Substitutions in a minibinder against a bacterial acyl-CoA thioesterase

We begin with a 63-residue minibinder that lays its first strand along an exposed strand of a bacterial acyl-CoA thioesterase and rests its first helix on the helical surface next door. Every structure and every effect on binding here is computed rather than measured.

The target sequence is MTERRIYYEDTDAGGVVYYANYLRYLEQGRTEFLRARGLSVRALHEHGYLIPVMHLEIDYLVPAVLDDLIRVDTTVQEITNATCTLGQQVVRISDGEILVDAKVTLACLGPGKKARRLPRELMQALKGE

The starting binder is SIGLRIIIDIEYAASGRDEDDRVRVRIKVAGAVEILEEPYNFDRMVDEIQKTLDTPPFAKHLQ

Modelled complex:
Amino acid sequence: MTERRIYYEDTDAGGVVYYANYLRYLEQGRTEFLRARGLSVRALHEHGYLIPVMHLEIDYLVPAVLDDLIRVDTTVQEITNATCTLGQQVVRISDGEILVDAKVTLACLGPGKKARRLPRELMQALKGE
Amino acid sequence: SIGLRIIIDIEYAASGRDEDDRVRVRIKVAGAVEILEEPYNFDRMVDEIQKTLDTPPFAKHLQ
Repeated sequence: MTERRIYYEDTDAGGVVYYANYLRYLEQGRTEFLRARGLSVRALHEHGYLIPVMHLEIDYLVPAVLDDLIRVDTTVQEITNATCTLGQQVVRISDGEILVDAKVTLACLGPGKKARRLPRELMQALKGE
Repeated sequence: SIGLRIIIDIEYAASGRDEDDRVRVRIKVAGAVEILEEPYNFDRMVDEIQKTLDTPPFAKHLQ
């Protein structure tokens, strides 16, 4: 779970968050989701693993605006040997409104940006083991 | 009125060498498609995606 305030730097001239900035918020949410389950991204990186996004579907429902406080919620939807798919929602804390609904598919890459099976420690974190 | 869906596919291209951080990014909005080739860098990728979304024809679909 991550909370963040929306500042001027997040917004365009019309006062709404830039669409692509949500990718940053979603990434932070995934990082904290794994941390809460005992897995740091740094540890994965030090072991030679990268867990980048390979596919993203984002539904923009209601724009976040200056001074909103938002939270990113993350759930596991699917795990294969080589990928996992997460559901993520950006929620405005003041009224509970779902601002963005996303489906994110991650792959695991090793040296040379080559696909690898998900490492055991990641599988354990995703499954809650 | 907002209900907009953006689909992004990211390939870590075979043309990349171990020393090169390269990605191919496909962005799809309401049937419009753009393909970017970038060094693999999350911050740069987000910036380039935003630039694409701000440019016609994508800009017409975003409010």

Binder Leu4, Ile6, Ile8 and Ile10 make backbone hydrogen bonds with target Tyr60, Ile58, Leu56 and Met54, respectively. On the binder's helix, Phe42 and Val46 cover target Leu23, while Asp43 and Asp47 pair with target Arg24. This design is our first lead.

The first mutant changes glutamate 38 to methionine. With it, the binder likely ranks above the current lead. Neither side chain, on the binder's third strand, holds a contact with the target, so the interface offers no explanation. We carry Met38 forward.

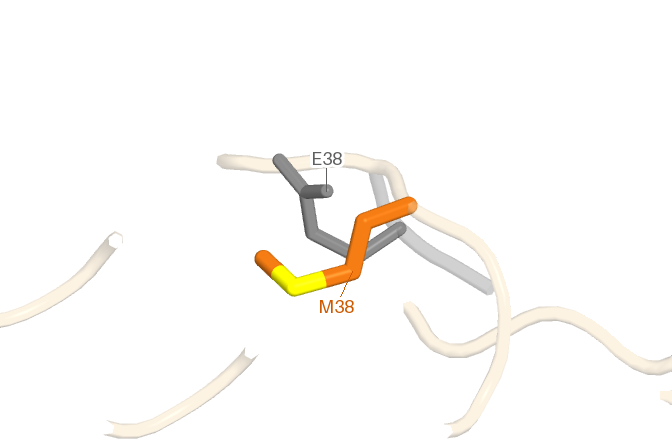
Glutamate 38 to methionine, old side chain gray and new orange, with no target residue near enough to appear in blue. The close-ups each come from a single predicted structure, whose polar contacts are dashed; the text follows the consensus of the predictions, so the two can differ.

Now take alanine 14 to glutamate, alanine 59 to serine and glutamine 63 to arginine. This binder is expected to track the current lead closely. Loop residue Ala14 packs against target Lys113, whereas glutamate only grazes it, forming no salt bridge. Binder Ser59 stays clear of the target, and Arg63 just brushes target Tyr19. We keep the lead.

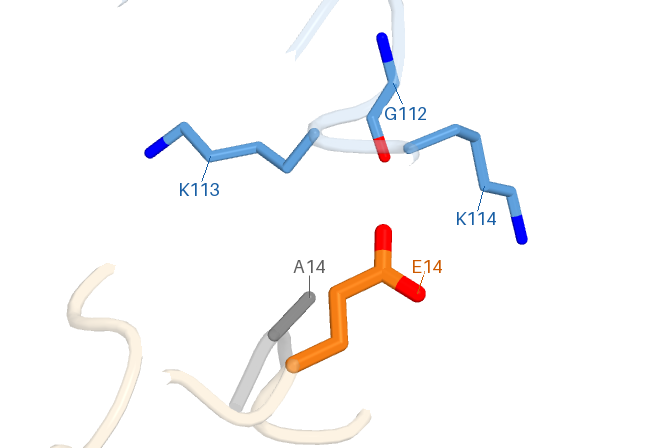
Alanine 14 to glutamate, beside target Gly112, Lys113 and Lys114.

Another mutant pairs serine 1 to glycine with alanine 14 to glutamate. Its predicted affinity about equals that of the current lead, which stays. Binder residue 1 skims target Leu61 either way, and Glu14 again only grazes target Lys113. Opposite charges nearby do not guarantee a salt bridge.

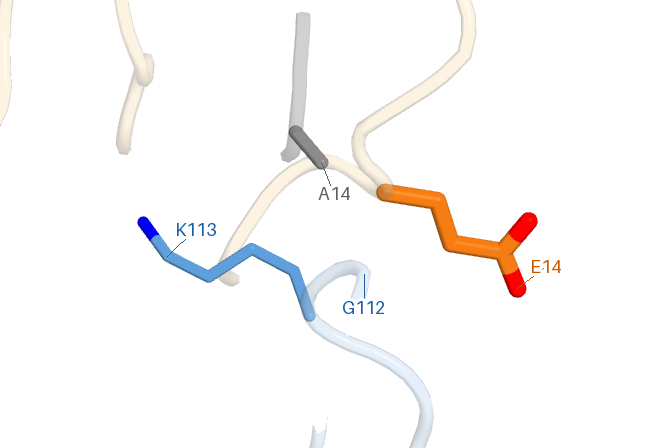
Alanine 14 to glutamate, near target Gly112 and Lys113.

We set aspartate 9 to leucine, valine 46 to isoleucine and glutamine 50 to lysine against the current lead, and computed binding is far inferior. No reliable pose emerges, so we can only consider what is at stake. Binder Asp9 hydrogen bonds to target His55, Val46 nestles against target Ala20, Leu23 and Arg24, and Gln50 hydrogen bonds to the backbone of target Tyr19 and Ala20. Lost polar bonds or crowding could each be responsible.

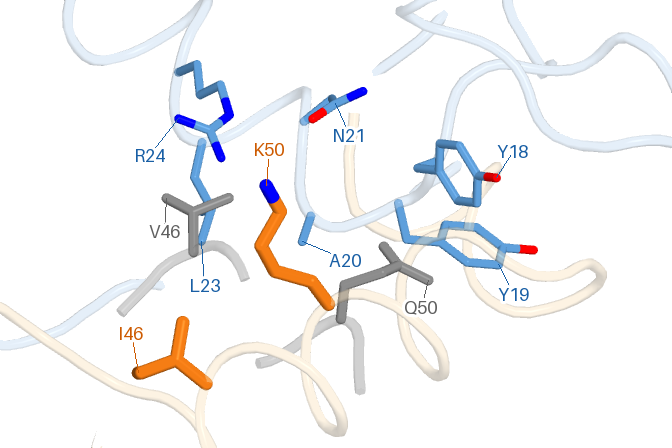
Glutamine 50 to lysine and valine 46 to isoleucine, laid onto the earlier pose near target Tyr19, Ala20, Leu23 and Arg24.

With leucine 4 to glutamine and leucine 53 to glutamine, the binder likely ranks below the current lead. Binder Gln4 keeps the backbone bond to target Tyr60. On the helix, Gln53 presses more closely on target Tyr19, while binder Leu62 loses that ring. Polar amides may suit this aromatic patch poorly, though we cannot separate the two substitutions.

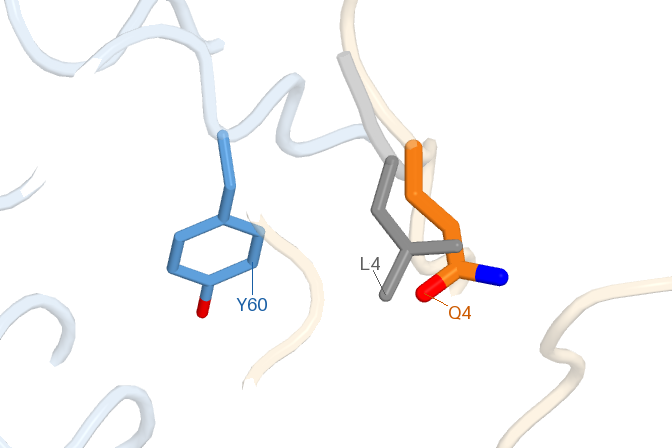
Leucine 4 to glutamine, beside target Tyr60.

Change valine 29 to alanine and alanine 32 to valine, and the binder is predicted to stay level with the current lead. These positions, on its second and third strands, do not engage the target before or after. Packing shifts a little around target Tyr19 and Tyr60, and the lead stands.

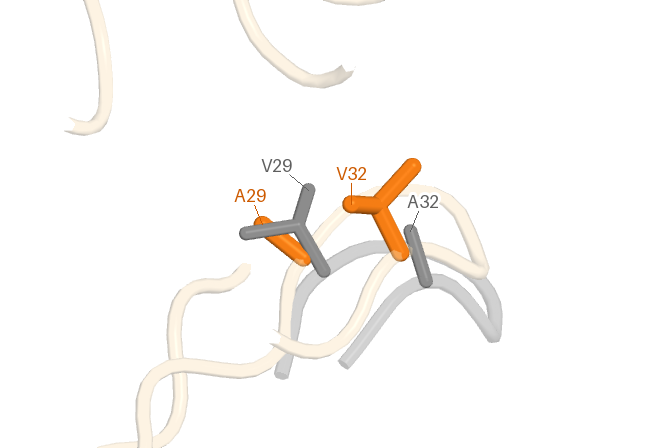
Valine 29 to alanine and alanine 32 to valine, with no target residue in range.

Next come leucine 4 to isoleucine and proline 57 to glutamate. The predicted affinity exceeds that of the current lead. Binder Ile4 preserves the backbone bond to target Tyr60, and binder Leu62 gains a hydrogen bond involving backbone with target Tyr19. Binder position 57, in the second helix, remains off the interface. Isoleucine favors strands and removing proline can regularize a helix, so either might help. Both go forward.

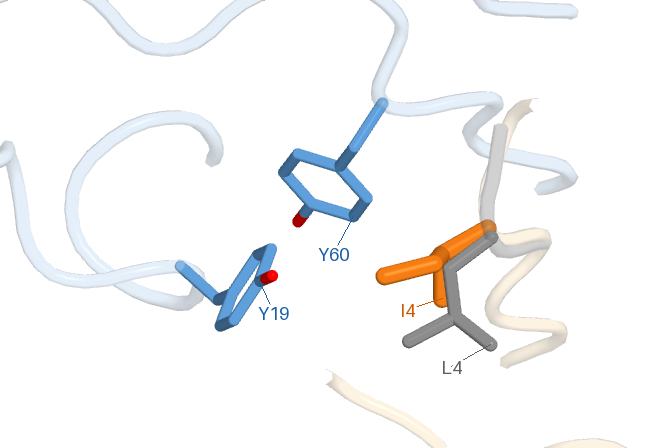
Leucine 4 to isoleucine, beside target Tyr19 and Tyr60.

When we compare lysine 28 to glutamate with the current lead, modelled binding is indistinguishable. This second-strand position has no lasting target contact with either charge. Elsewhere, binder Ile2 settles onto target Tyr19 and Tyr60 and bonds to the backbone of target Leu61, while binder Ala14 loses its packing and Leu62 its hydrogen bond. These changes may cancel, and we keep the lead.

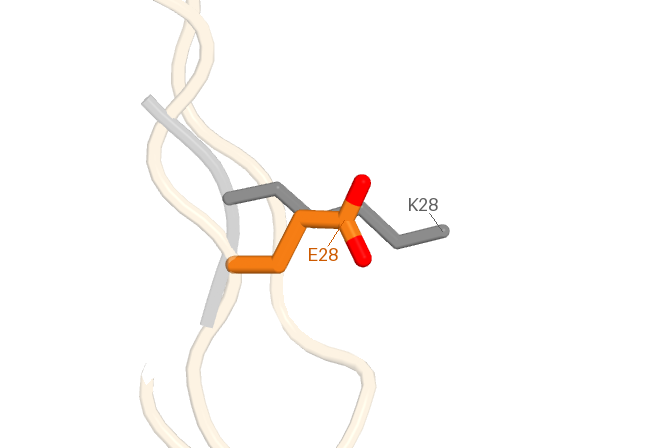
Lysine 28 to glutamate, with the old binder laid onto the new pose and no target residue nearby.

With isoleucine 6 to tyrosine, the binder likely ranks far below the current lead. Binder Ile6, in the pairing strand, packs against target Tyr19 and Tyr60. Tyrosine keeps the backbone bond to target Ile58, packs on Ile58 and Tyr60, and even hydrogen bonds to Tyr60, but it gives up Tyr19. I infer that the large ring fits this site poorly despite its new contacts.

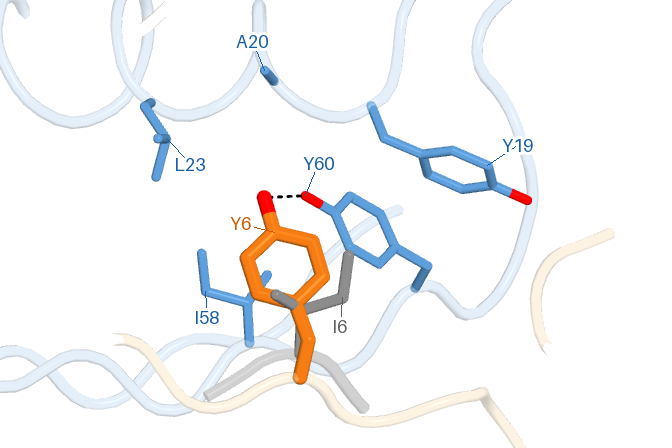
Isoleucine 6 to tyrosine, among target Tyr19, Ala20, Leu23, Ile58 and Tyr60.

Given glutamate 37 to asparagine, the binder is expected to keep pace with the current lead. The substitution removes a third-strand charge that has no stable partner on the target, and asparagine finds none either. The lead is unchanged.

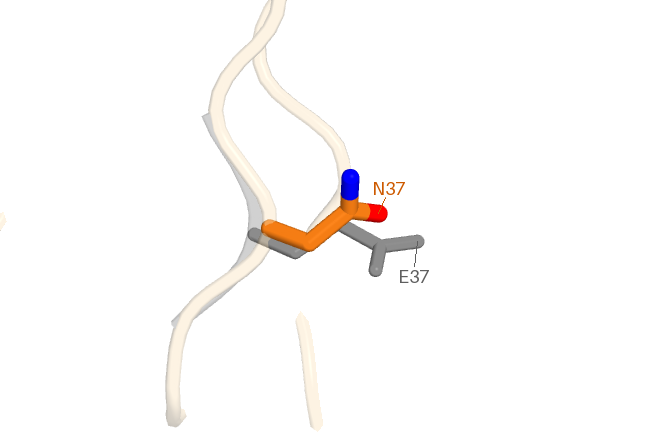
Glutamate 37 to asparagine, with no target residue close enough to draw.

Now combine isoleucine 4 to leucine, lysine 28 to glutamate and glutamate 37 to asparagine. The computed affinity exceeds that of the current lead. Binder Leu4 adds packing against target Tyr19 and Tyr60 to its backbone bond, and binder Ile2 joins it, as it did with Glu28 alone. Binder Glu28 and Asn37 remain off the interface, and each was neutral singly. Fuller coverage of the tyrosines is a plausible explanation, but leucine may need its companions. All three go forward.

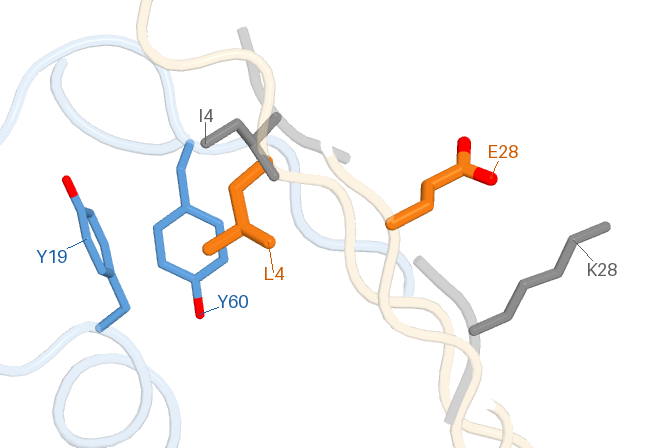
Isoleucine 4 to leucine and lysine 28 to glutamate, with target Tyr19 and Tyr60.

We test leucine 4 to valine with leucine 62 to isoleucine against the current lead, and predicted binding is inferior. Binder Val4 still touches both target tyrosines, and Ile62, on the second helix, still touches Tyr19. However, binder Ile2 loses target Tyr60, and binder Gln50 stops packing on target Ala20. Altered shapes may unsettle their neighbors, though either substitution could be the cause.

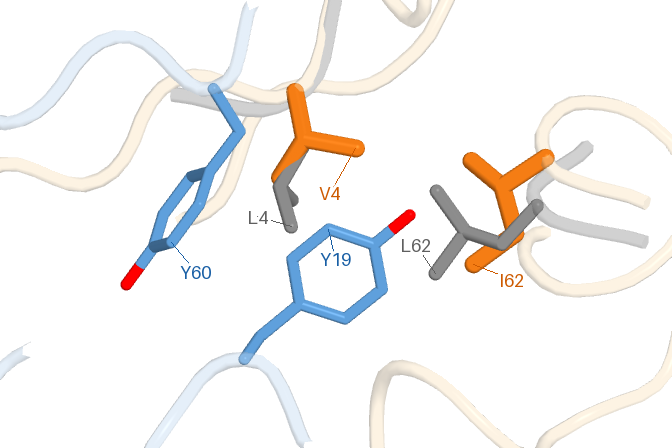
Leucine 4 to valine and leucine 62 to isoleucine, beside target Tyr19 and Tyr60.

With methionine 38 to glutamate, the binder likely ranks alongside the current lead. Again, neither residue engages the target. Met38 stays, but its earlier advantage seems to depend on the surrounding sequence.

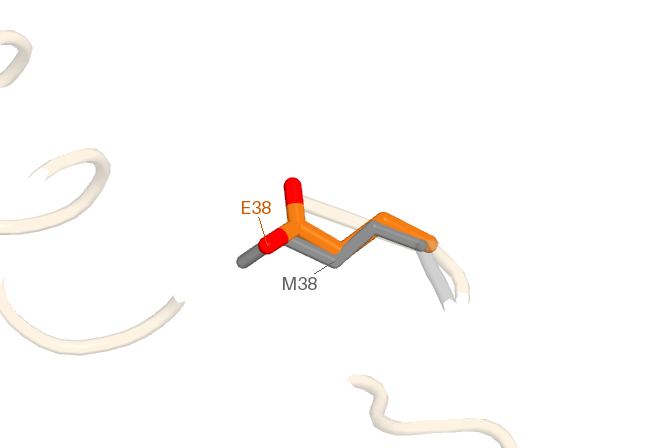
Methionine 38 to glutamate, with no target residue in range.

Include arginine 5 to histidine, isoleucine 7 to glutamine and glycine 16 to glutamine, and the binder is expected to underperform the current lead. Binder Arg5 forms salt bridges with target Glu57 and Asp59. Histidine, shorter and mostly uncharged, manages only packing and a hydrogen bond to Asp59. Binder Gln7 loosens the packing on target Glu57, and Gln16 loses a faint loop contact. The missing charge pairing is my suspect, but it is not isolated.

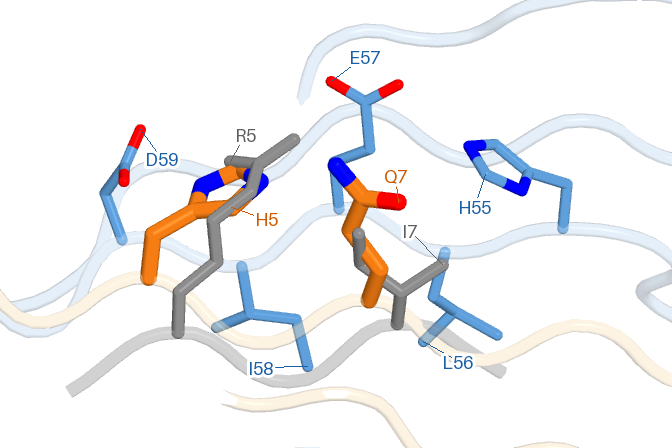
Arginine 5 to histidine and isoleucine 7 to glutamine, along target His55 through Asp59.

Here is leucine 4 to glutamine on its own. Its predicted affinity trails that of the current lead. The backbone bond survives, but packing on target Tyr19 and Tyr60 disappears, both at position 4 and at binder Ile2. This is our cleanest evidence that position 4 prefers a hydrophobic side chain.

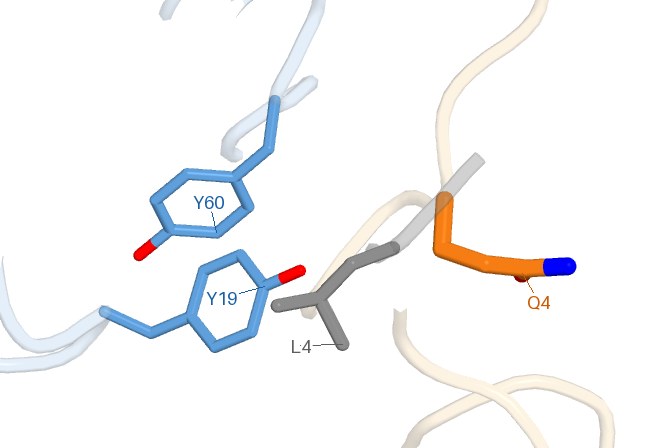
Leucine 4 to glutamine, beside target Tyr19 and Tyr60.

We compare isoleucine 6 to methionine, aspartate 9 to tyrosine and glutamine 50 to serine with the current lead, and modelled binding is far inferior. Binder Met6 retains isoleucine's contacts, but Tyr9 trades the hydrogen bond to target His55 for packing. Binder Ser50, apparently too short, loses the bonds to the backbone of target Tyr19 and Ala20. Binder Ile2 also loses its hold on the tyrosines. We cannot apportion the damage.

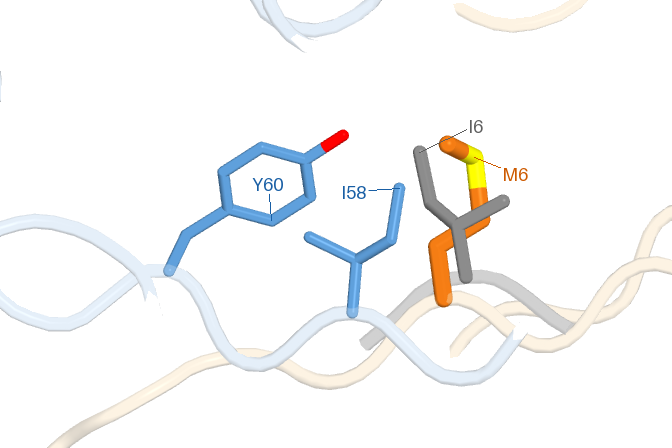
Isoleucine 6 to methionine, beside target Ile58 and Tyr60.

With isoleucine 7 to leucine, the binder likely ranks level with the current lead. Both side chains lie against target Glu57, suggesting that this strand position accepts either shape. Binder Ile8 gains a hydrogen bond involving backbone with target His55, without evident benefit, and we keep Ile7.

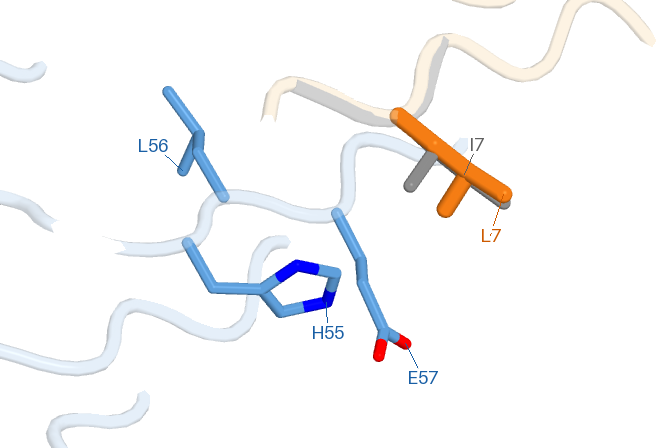
Isoleucine 7 to leucine, near target His55, Leu56 and Glu57.

With isoleucine 6 to leucine and isoleucine 49 to lysine, the binder is expected to fall far behind the current lead. Its placement is too uncertain to read contacts from. In the lead, binder Ile6 packs on target Tyr60, and Ile49, on the helix, against target Ala20. A poorer strand fit or a charge in a nonpolar contact could explain the loss.

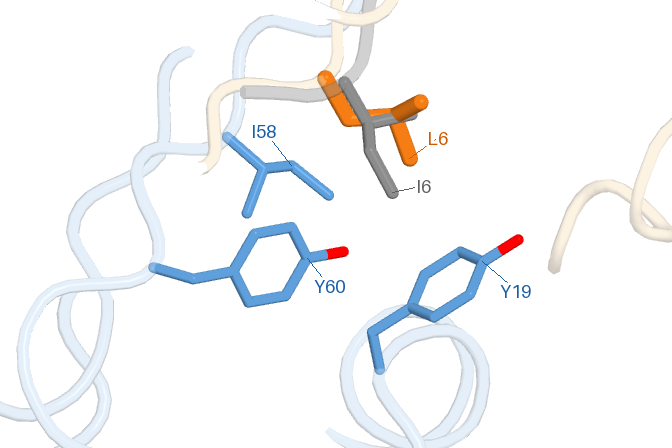
Isoleucine 6 to leucine, near target Tyr19, Ile58 and Tyr60.

The best design overall is therefore the lead carrying Glu28, Asn37, Met38 and Glu57. It is predicted to bind far better than the start, with a confidently modelled interface. None of these binder residues steadily touches the target, so their effects are presumably indirect.

The final sequence is SIGLRIIIDIEYAASGRDEDDRVRVRIEVAGAVEILNMPYNFDRMVDEIQKTLDTPEFAKHLQ

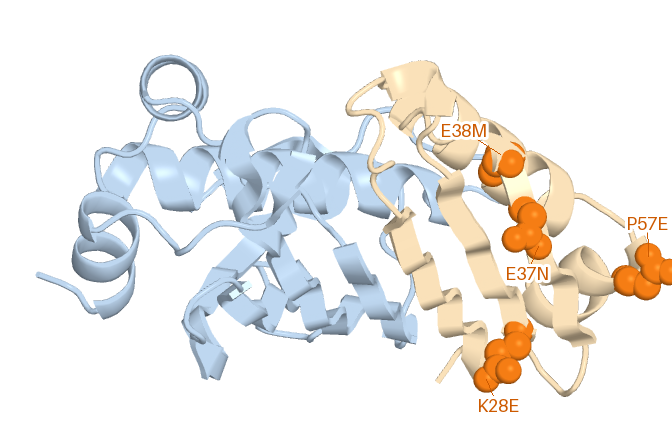
The final complex, with the target pale blue, the binder pale orange and side chains differing from the start as orange spheres.

So what does this target want? The predictions favor a binder strand paired along target Met54 through Leu61, with hydrophobic Ile2, Leu4 and Leu62 gathered around target Tyr19. They favor isoleucine at binder position 6, where tyrosine alone is very costly, while position 7 accepts leucine too. They also favor keeping binder Arg5 opposite target Glu57 and Asp59, Asp9 at target His55, nonpolar Ile49 on target Ala20, and Gln50 reaching the target backbone, although these were only changed in combinations.

The best models also retain binder Phe42 and Val46 over target Leu23, Tyr12 against target Pro52 and Leu109, and aspartates facing target Arg24 and Lys113, though of these only Val46 was varied. Above all, the predictions argue against glutamine at binder position 4, a bulky ring at position 6, and combinations that strip away the polar bonds of Asp9 and Gln50.